Fitting a nanobody to an Arm DNA-binding domain

A surface that mixes hydrocarbon with charge poses a chemical problem: a binder must cover the greasy parts without stripping water from polar groups it cannot pair. The target here, an Arm DNA-binding domain-containing protein from Hyphomicrobiales, offers such a surface, formed by a helix, nearby strands and a loop. All structures are computed, and every change in binding is a prediction rather than a measurement.

Target sequence: MARHKLADSKIKSLTKPGVYGDGDGLYLRVQPSGSRSWVFIWRRFGTRREMGFGPYGSGSGHVSLAAARIKAEEARAIVGVGGEPYPHRSDH

Starting nanobody: QVQLQESGGGLVMTGGSLRLSCAVSGRTLSSFNVAWFRQAPGKEREFVSGMFARTGLSYSADSVKDRFTISRDKTKNTVYLQMNSLKPEDTAVYYCAAREYRPGARLGRTSVMDYWGQGTQVTVSS

Predicted complex (target, then binder):
């Protein structure tokens, strides 16, 4: 399975709205406003499912490329055993 | 020495809600993948909901998804299980469990858990 297609340098240069894959369900979504967020996409019983991982960036409240990949790895593990991942409020 | 202590159980009517707490002592909560299990009389202990230590990403058993949500508060070193729309079949002793974090660790199996709480009774009446 092809993974790790994105790089921070490429992400920083992306200005066109769209959905850009890192591979195997992990995507960066760029909005017309310029907002950038991570989304994990999978299929369950033929239906497309989607879960947001948070805004791209560094610092508090943002999700780096490395952090998004860790989230994707764990989401794949959940999906692999038939679970449906949901985000958790990780306040501290 | 790591200890887990559940609280918040009790008697509740069908359709009601409860919030269970699991206070972790001895070590920081972020060291553990955590999970809730339950055991009804005469049945084996079964997975309810679990959370990865590193990301907080969670999932629940199909029978309780959309009704039960695991969460945590790292400042209180406590794990929670919010239980909504309760049914008589949810009646059980609920256990908090923890497993040392490591990459690729599974959450949903009793045999892989390192620490267990003593359990708290939840009874759902008609």
């Amino acid at each position: 399975m092809a993974r790790h297609k994105l790089a921070d340098s490429k992400i920083k240069s992306l200005t066109k709205p769209g959905v850009y894959g890192d591979g195997d369900g992990l995507y960066l979504r760029v909005q017309p406003s310029g907002s950038r967020s991570w989304v994990f996409i999978w299929r369950r019983f033929g239906t497309r499912r989607e879960m947001g991982f948070g805004p791209y960036g560094s610092g508090s409240g943002h999700v780096s490329l490395a952090a998004a990949r860790i989230k994707a790895e764990e989401a794949r593990a959940i999906v692999g055993v038939g679970g449906e991942p949901y985000p958790h409020r990780s306040d501290h | 020495q790591v200890q887990l202590q559940e609280s918040g159980g009790g008697l509740v009517m069908t359709g009601g809600s409860l919030r269970l707490s699991c206070a972790v002592s001895g070590r920081t909560l972020s060291s553990f993948n955590v999970a809730w299990f339950r055991q009804a009389p005469g049945k084996e202990r079964e997975f309810v909901s679990g959370m990865f230590a590193r990301t907080g990403l969670s999932y629940s058993a199909d029978s309780v998804k959309d009704r039960f949500t695991i969460s945590r508060d790292k400042t209180k070193n406590t794990v929670y299980l919010q239980m909504n729309s309760l049914k008589p079949e949810d009646t059980a002793v609920y256990y908090c469990a923890a497993r040392e974090y490591r990459p690729g660790a599974r959450l949903g199996r009793t045999s892989v858990m390192d620490y267990w709480g003593q359990g708290t009774q939840v009874t759902v009446s008609s």

Numbering runs sequentially along each chain, not by an antibody scheme. At the start, the binder's CDR2 lies along the target helix from I70 to I78, and binder S58 pairs its backbone with that of target Y86. In the binder's framework, D62 and K65 form salt bridges with target R44 and E84. Mutations are always in the binder, and each trial is compared with the template, the best design so far.

Trial 1 combines S58->G and Y59->E. S58 lies against target Y86, and Y59 against target I78. Relative to the template, this variant is predicted to bind far worse. No reliable complex emerges. Glycine may loosen the paired backbone, while glutamate brings charge to a hydrophobic patch.

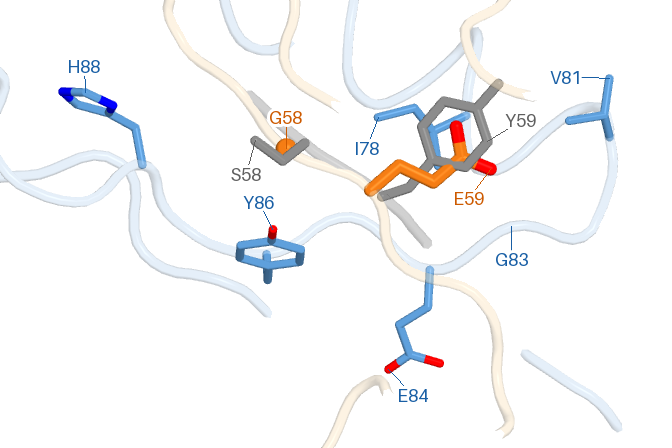
S58->G and Y59->E near target I78, V81 and Y86, with old side chains gray, new ones orange and target residues blue. Throughout, dashed lines are the polar contacts of just the one model drawn; the text goes by what most predictions agree on, which may be fewer bonds.

Trial 2 makes F52->V, G56->S and L57->W. F52 covers target E74 and I78, G56 grazes target H88, and L57 nestles among target M51, E74, A75, I78 and P85. Introducing these mutations is predicted to lower binding sharply. The binder cannot be placed with confidence. Valine may be too short, or tryptophan too bulky, for these spaces.

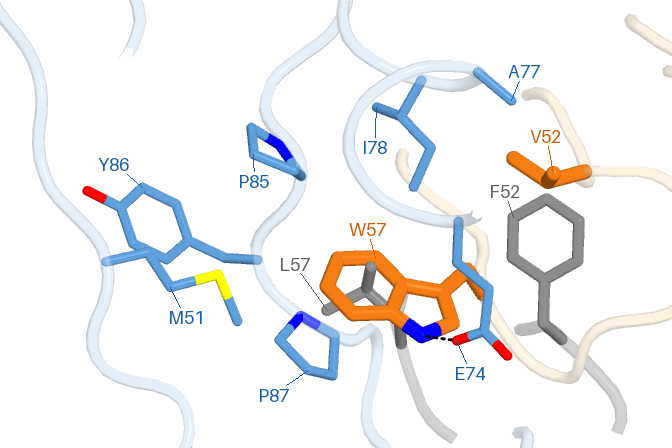
L57->W and F52->V near target M51, E74, I78 and P85.

Trial 3 pairs S58->A, at the backbone link to target Y86, with G108->N in CDR3, where glycine makes no lasting contact. The predicted affinity exceeds that of the template, and both mutations are carried forward. A58 preserves the link, N108 joins binder Y59 and R106 around target V81, and binder Y101 gains a hydrogen bond to target E74. Fuller coverage of the helix plausibly explains the gain.

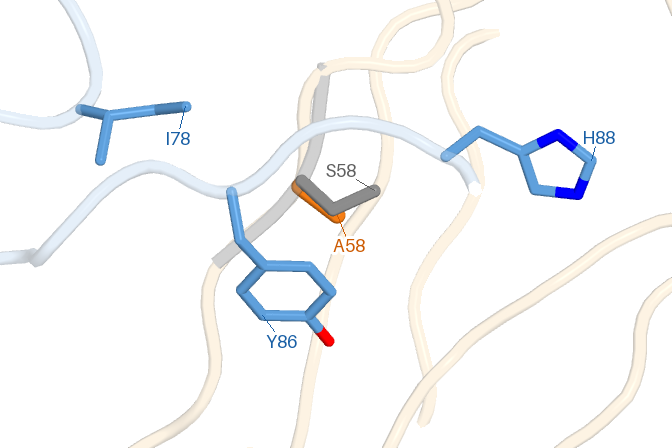
S58->A near target I78, Y86 and H88.

Trial 4 makes Y59->L, Y101->V and G104->F. Y59 spans target I78 and V81, Y101 bonds to target E74, and G104 brushes target E73 and A77. Predicted binding deteriorates greatly versus the template. L59 holds only I78, neither V101 nor F104 engages steadily, and binder N108 leaves V81. Uncovering V81 may be part of the cost.

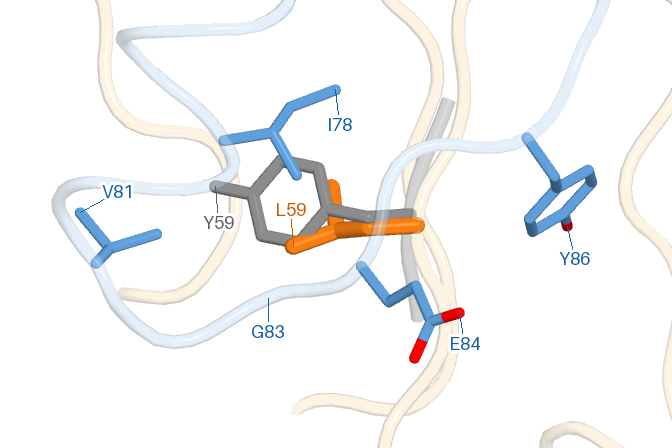
Y59->L near target I78, V81 and G83.

Trial 5 tries F52->Y, Y59->I and A105->I. F52 rests on target E74, A77 and I78, Y59 on target I78 and V81, and A105 just reaches target A77. Relative to the template, this combination is expected to bind far worse. Y52 loses A77, I59 trades V81 for target G83, and I105 adds little. Binder T69 and I70 also release target Y86, suggesting a poorer seat on both helix and loop.

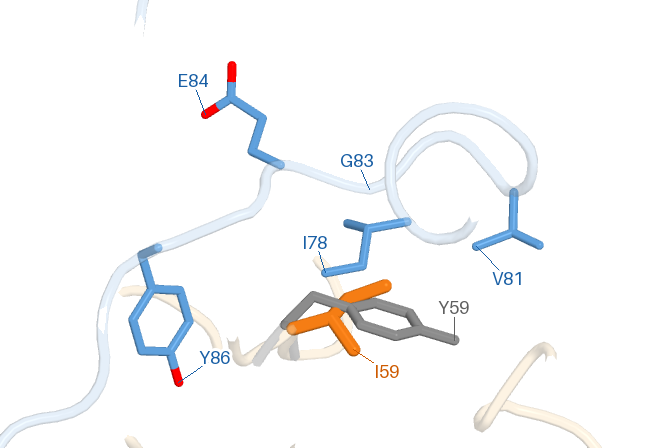
Y59->I near target I78, V81 and G83.

Trial 6 joins F52->V with G56->P. F52 lies along the target helix, and G56 now shares a backbone hydrogen bond with target H88. Introducing the pair is expected to lower binding steeply. No dependable binding mode is found. Proline lacks an amide hydrogen and restricts the backbone, so it may distort CDR2, though the shorter valine could also be responsible.

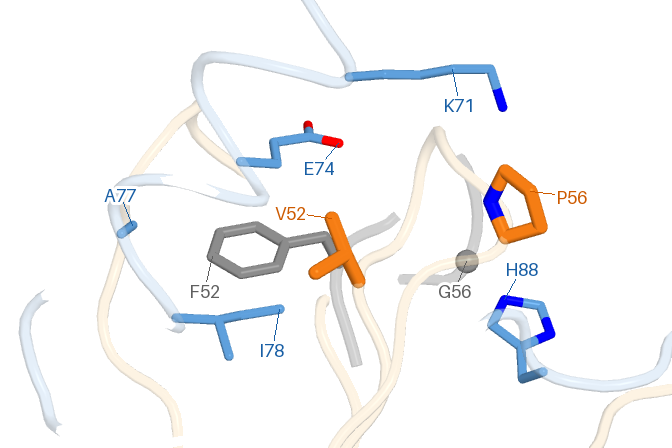
G56->P and F52->V near target E74, I78 and H88.

Trial 7 makes L57->Q and Y59->F. L57 sits among target M51, E74, A75 and I78, and Y59 covers target I78 and V81. The predicted affinity trails that of the template by a wide margin. The model settles on no convincing arrangement. Burying glutamine's polar amide in a largely nonpolar hollow is a likely penalty, but the lost tyrosine hydroxyl may matter too.

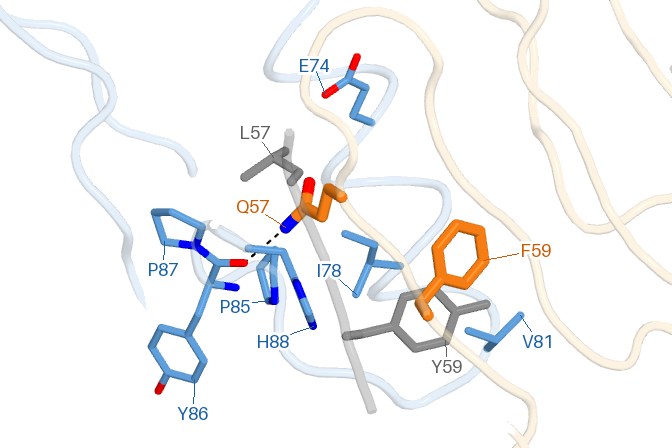
L57->Q and Y59->F near target E74, I78 and V81.

Trial 8 combines T55->K and L57->F. T55 touches target K71 and hydrogen-bonds to target E74, while L57 occupies the hollow by target M51. Computed binding deteriorates severely versus the template. There is no trustworthy pose to inspect. Lysine removes the threonine hydroxyl and would put positive charge near target K71, which offers one explanation.

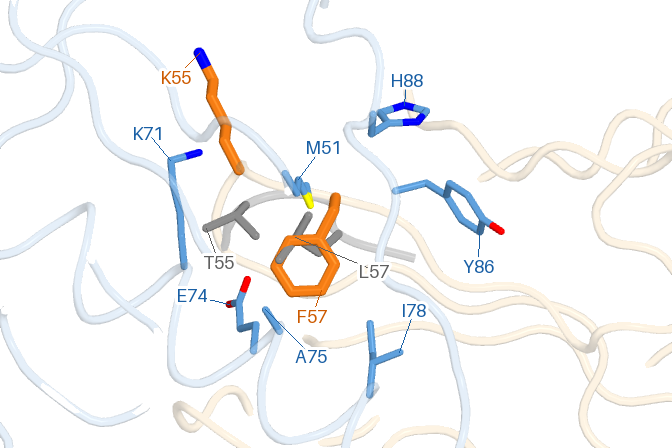
L57->F and T55->K near target M51, K71 and E74.

Trial 9 makes F52->Y, L57->F and Y101->R, changing the ring over target E74, A77 and I78, the leucine by target M51, and a hydrogen-bond partner of target E74. Relative to the template, this variant is predicted to bind worse. F57 reaches target M51, F53, K71, A75 and P87, so the hollow can accept a ring. Y52 again loses A77 and R101 finds no stable partner, which together may outweigh that fit.

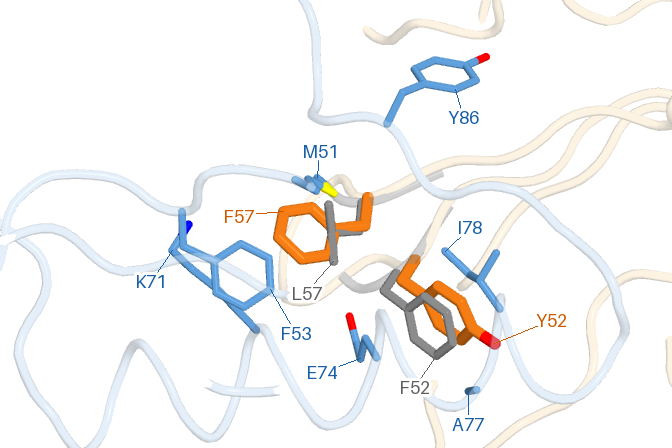
L57->F and F52->Y near target M51, F53, E74 and I78.

Trial 10 pairs Y101->R with P103->V. Y101 bonds to target E74, and P103 leans on target E73. Introducing them is predicted to raise binding, and this becomes the template. R101 still has no steady contact, but V103 spreads across target I70, E73 and E74, and binder T55 regains target I70. The valine's wider coverage is the visible candidate for the gain, although arginine's charge could help near these glutamates.

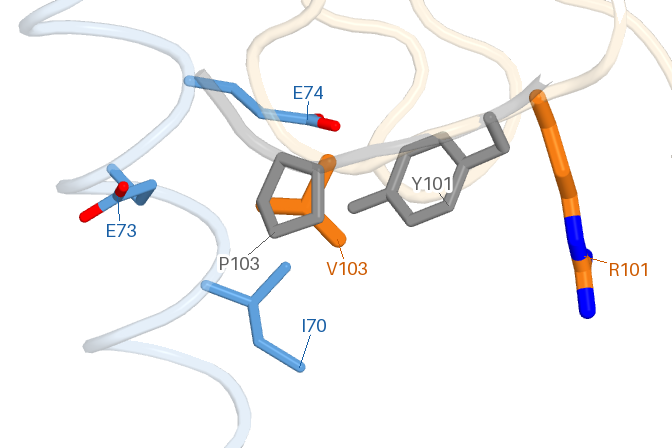
P103->V and Y101->R near target I70, E73 and E74.

Trial 11 makes R54->A and Y59->D. R54 lies against target I70, and Y59 against target I78 and V81. The predicted affinity falls far short of the template's. The binder shifts, A54 forms backbone hydrogen bonds with target K71 and E74, and D59 scarcely reaches I78. A short, charged side chain is probably a poor cover for this hydrophobic patch.

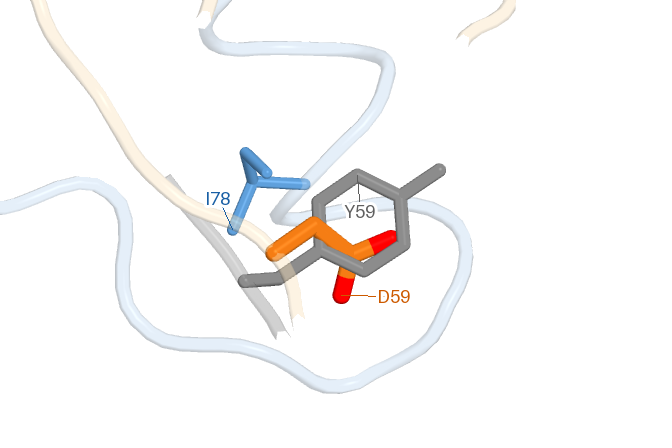
Y59->D near target I78, with the old binder laid onto the new pose.

Trial 12 tries A58->L and G104->S. A58 pairs with target Y86, and G104 now makes a backbone hydrogen bond to target E74. Predicted binding deteriorates heavily versus the template. L58 keeps the pairing and adds target P87 and H88, but S104 disengages, binder V103 leaves target I70, and binder T69 and I70 release Y86. These losses apparently outweigh new salt bridges from binder R54 to target E73 and E74.

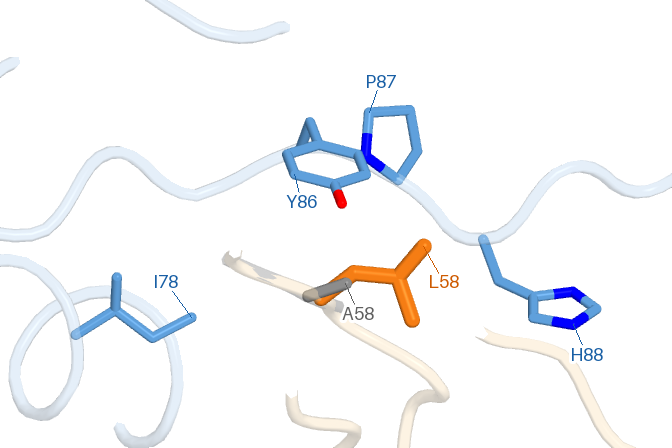
A58->L near target Y86, P87 and H88.

Trial 13 combines A58->V, beside target Y86, with V103->A, where valine covers target I70, E73 and E74. Relative to the template, this variant is expected to bind far worse. V58 adds no contacts, A103 loses its hold, and binder G104 no longer bonds to E74. As in trial 12, the CDR3 grip slackens and binder T69 and I70 leave Y86, either of which may account for the drop.

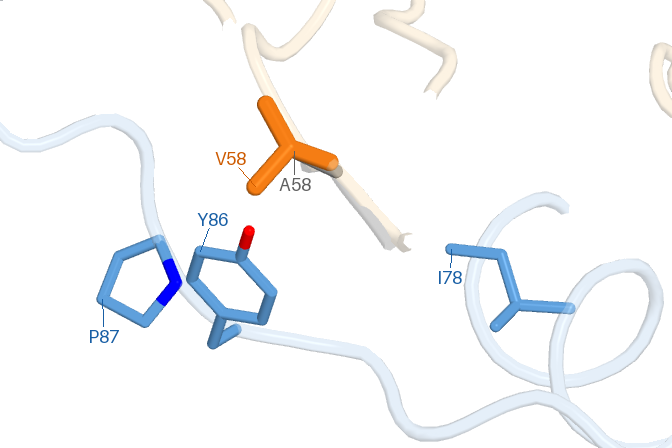
A58->V near target I78, Y86 and P87.

Trial 14 makes F52->L and Y59->F. Both original rings touch target I78, with F52 also on target E74 and Y59 on target V81. Introducing these mutations is predicted to lower binding drastically. No credible complex results, so contacts cannot explain why such conservative changes cost so much.

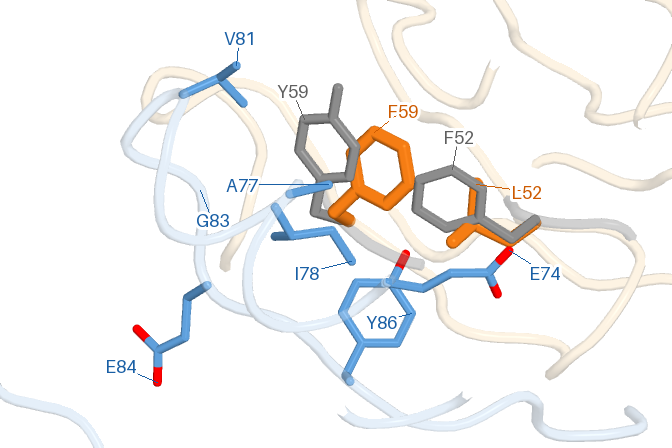
Y59->F and F52->L near target E74, I78 and V81, with the variant laid onto the earlier design's pose.

Trial 15 replaces the same rings around target I78 with F52->G and Y59->V. The predicted affinity lies far below that of the template. V59 touches target I78, V81, G83 and P85, but G52 hardly meets the helix, and binder L57 loses target K71 and E74. Removing the side chain at 52 probably leaves a gap that new contacts elsewhere cannot offset.

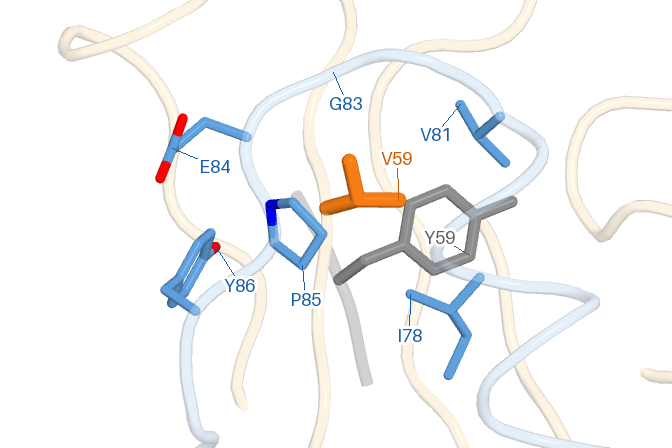
Y59->V near target I78, V81, G83 and P85.

Trial 16 makes F52->M, L57->F and A58->W. F52 covers target E74 and I78, L57 contacts target M51, K71, E74 and A75, and A58 pairs with target Y86. Predicted binding improves over the template, and all three are kept. M52 preserves the helix contacts, F57 extends to target F53 and P87, and W58 retains the pairing while hydrogen-bonding to the backbone of P87. Binder R54 gains a salt bridge to target E73, though binder G56, S60 and T69 lose contacts with the target loop. Flexible methionine may accommodate the ring at 57, and tryptophan offers a side-chain donor that leucine and valine lack, but no variant separates these effects.

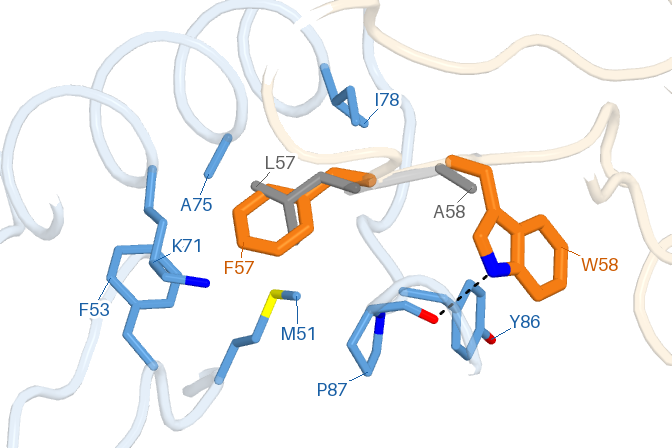
L57->F and A58->W near target M51, F53, Y86 and P87.

This last design is the best overall, with a confidently modelled interface and far better predicted binding than the start. It carries F52->M, L57->F, S58->W, Y101->R, P103->V and G108->N.

Final nanobody: QVQLQESGGGLVMTGGSLRLSCAVSGRTLSSFNVAWFRQAPGKEREFVSGMMARTGFWYSADSVKDRFTISRDKTKNTVYLQMNSLKPEDTAVYYCAARERRVGARLNRTSVMDYWGQGTQVTVSS

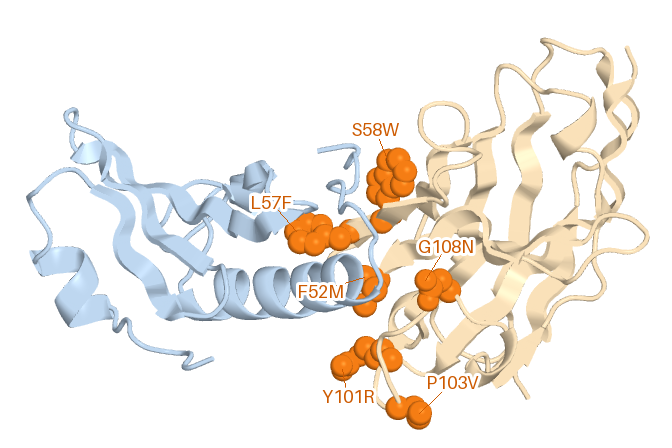
The final complex, with the target pale blue, the binder pale orange and side chains that differ from the start as orange spheres.

For this target, the predictions favor an interface carried mainly by CDR2. Binder position 52 suits methionine or phenylalanine over target E74 and I78. Position 57 suits a hydrophobic side chain by target M51 and A75, with phenylalanine favored only alongside M52 and W58. Position 58 should keep its backbone paired with target Y86, and tryptophan there adds a bond to target P87. Tyrosine is the choice at 59, over target I78 and V81, since every variant replacing it is predicted to bind far worse.

Around this core, the predictions favor binder R54 and T55 as polar partners for target E73 and E74, binder D62 opposite target R44, and binder R106 and N108 against target V81. Binder R101 with V103 is also favored, although neither is a principal contact in the final model. The changes to avoid are charge at 59, a polar side chain at 57, small residues at 52, lysine at 55, and replacing the glycines at 56 and 104. Each was tried only with other mutations, so these cautions remain inferences.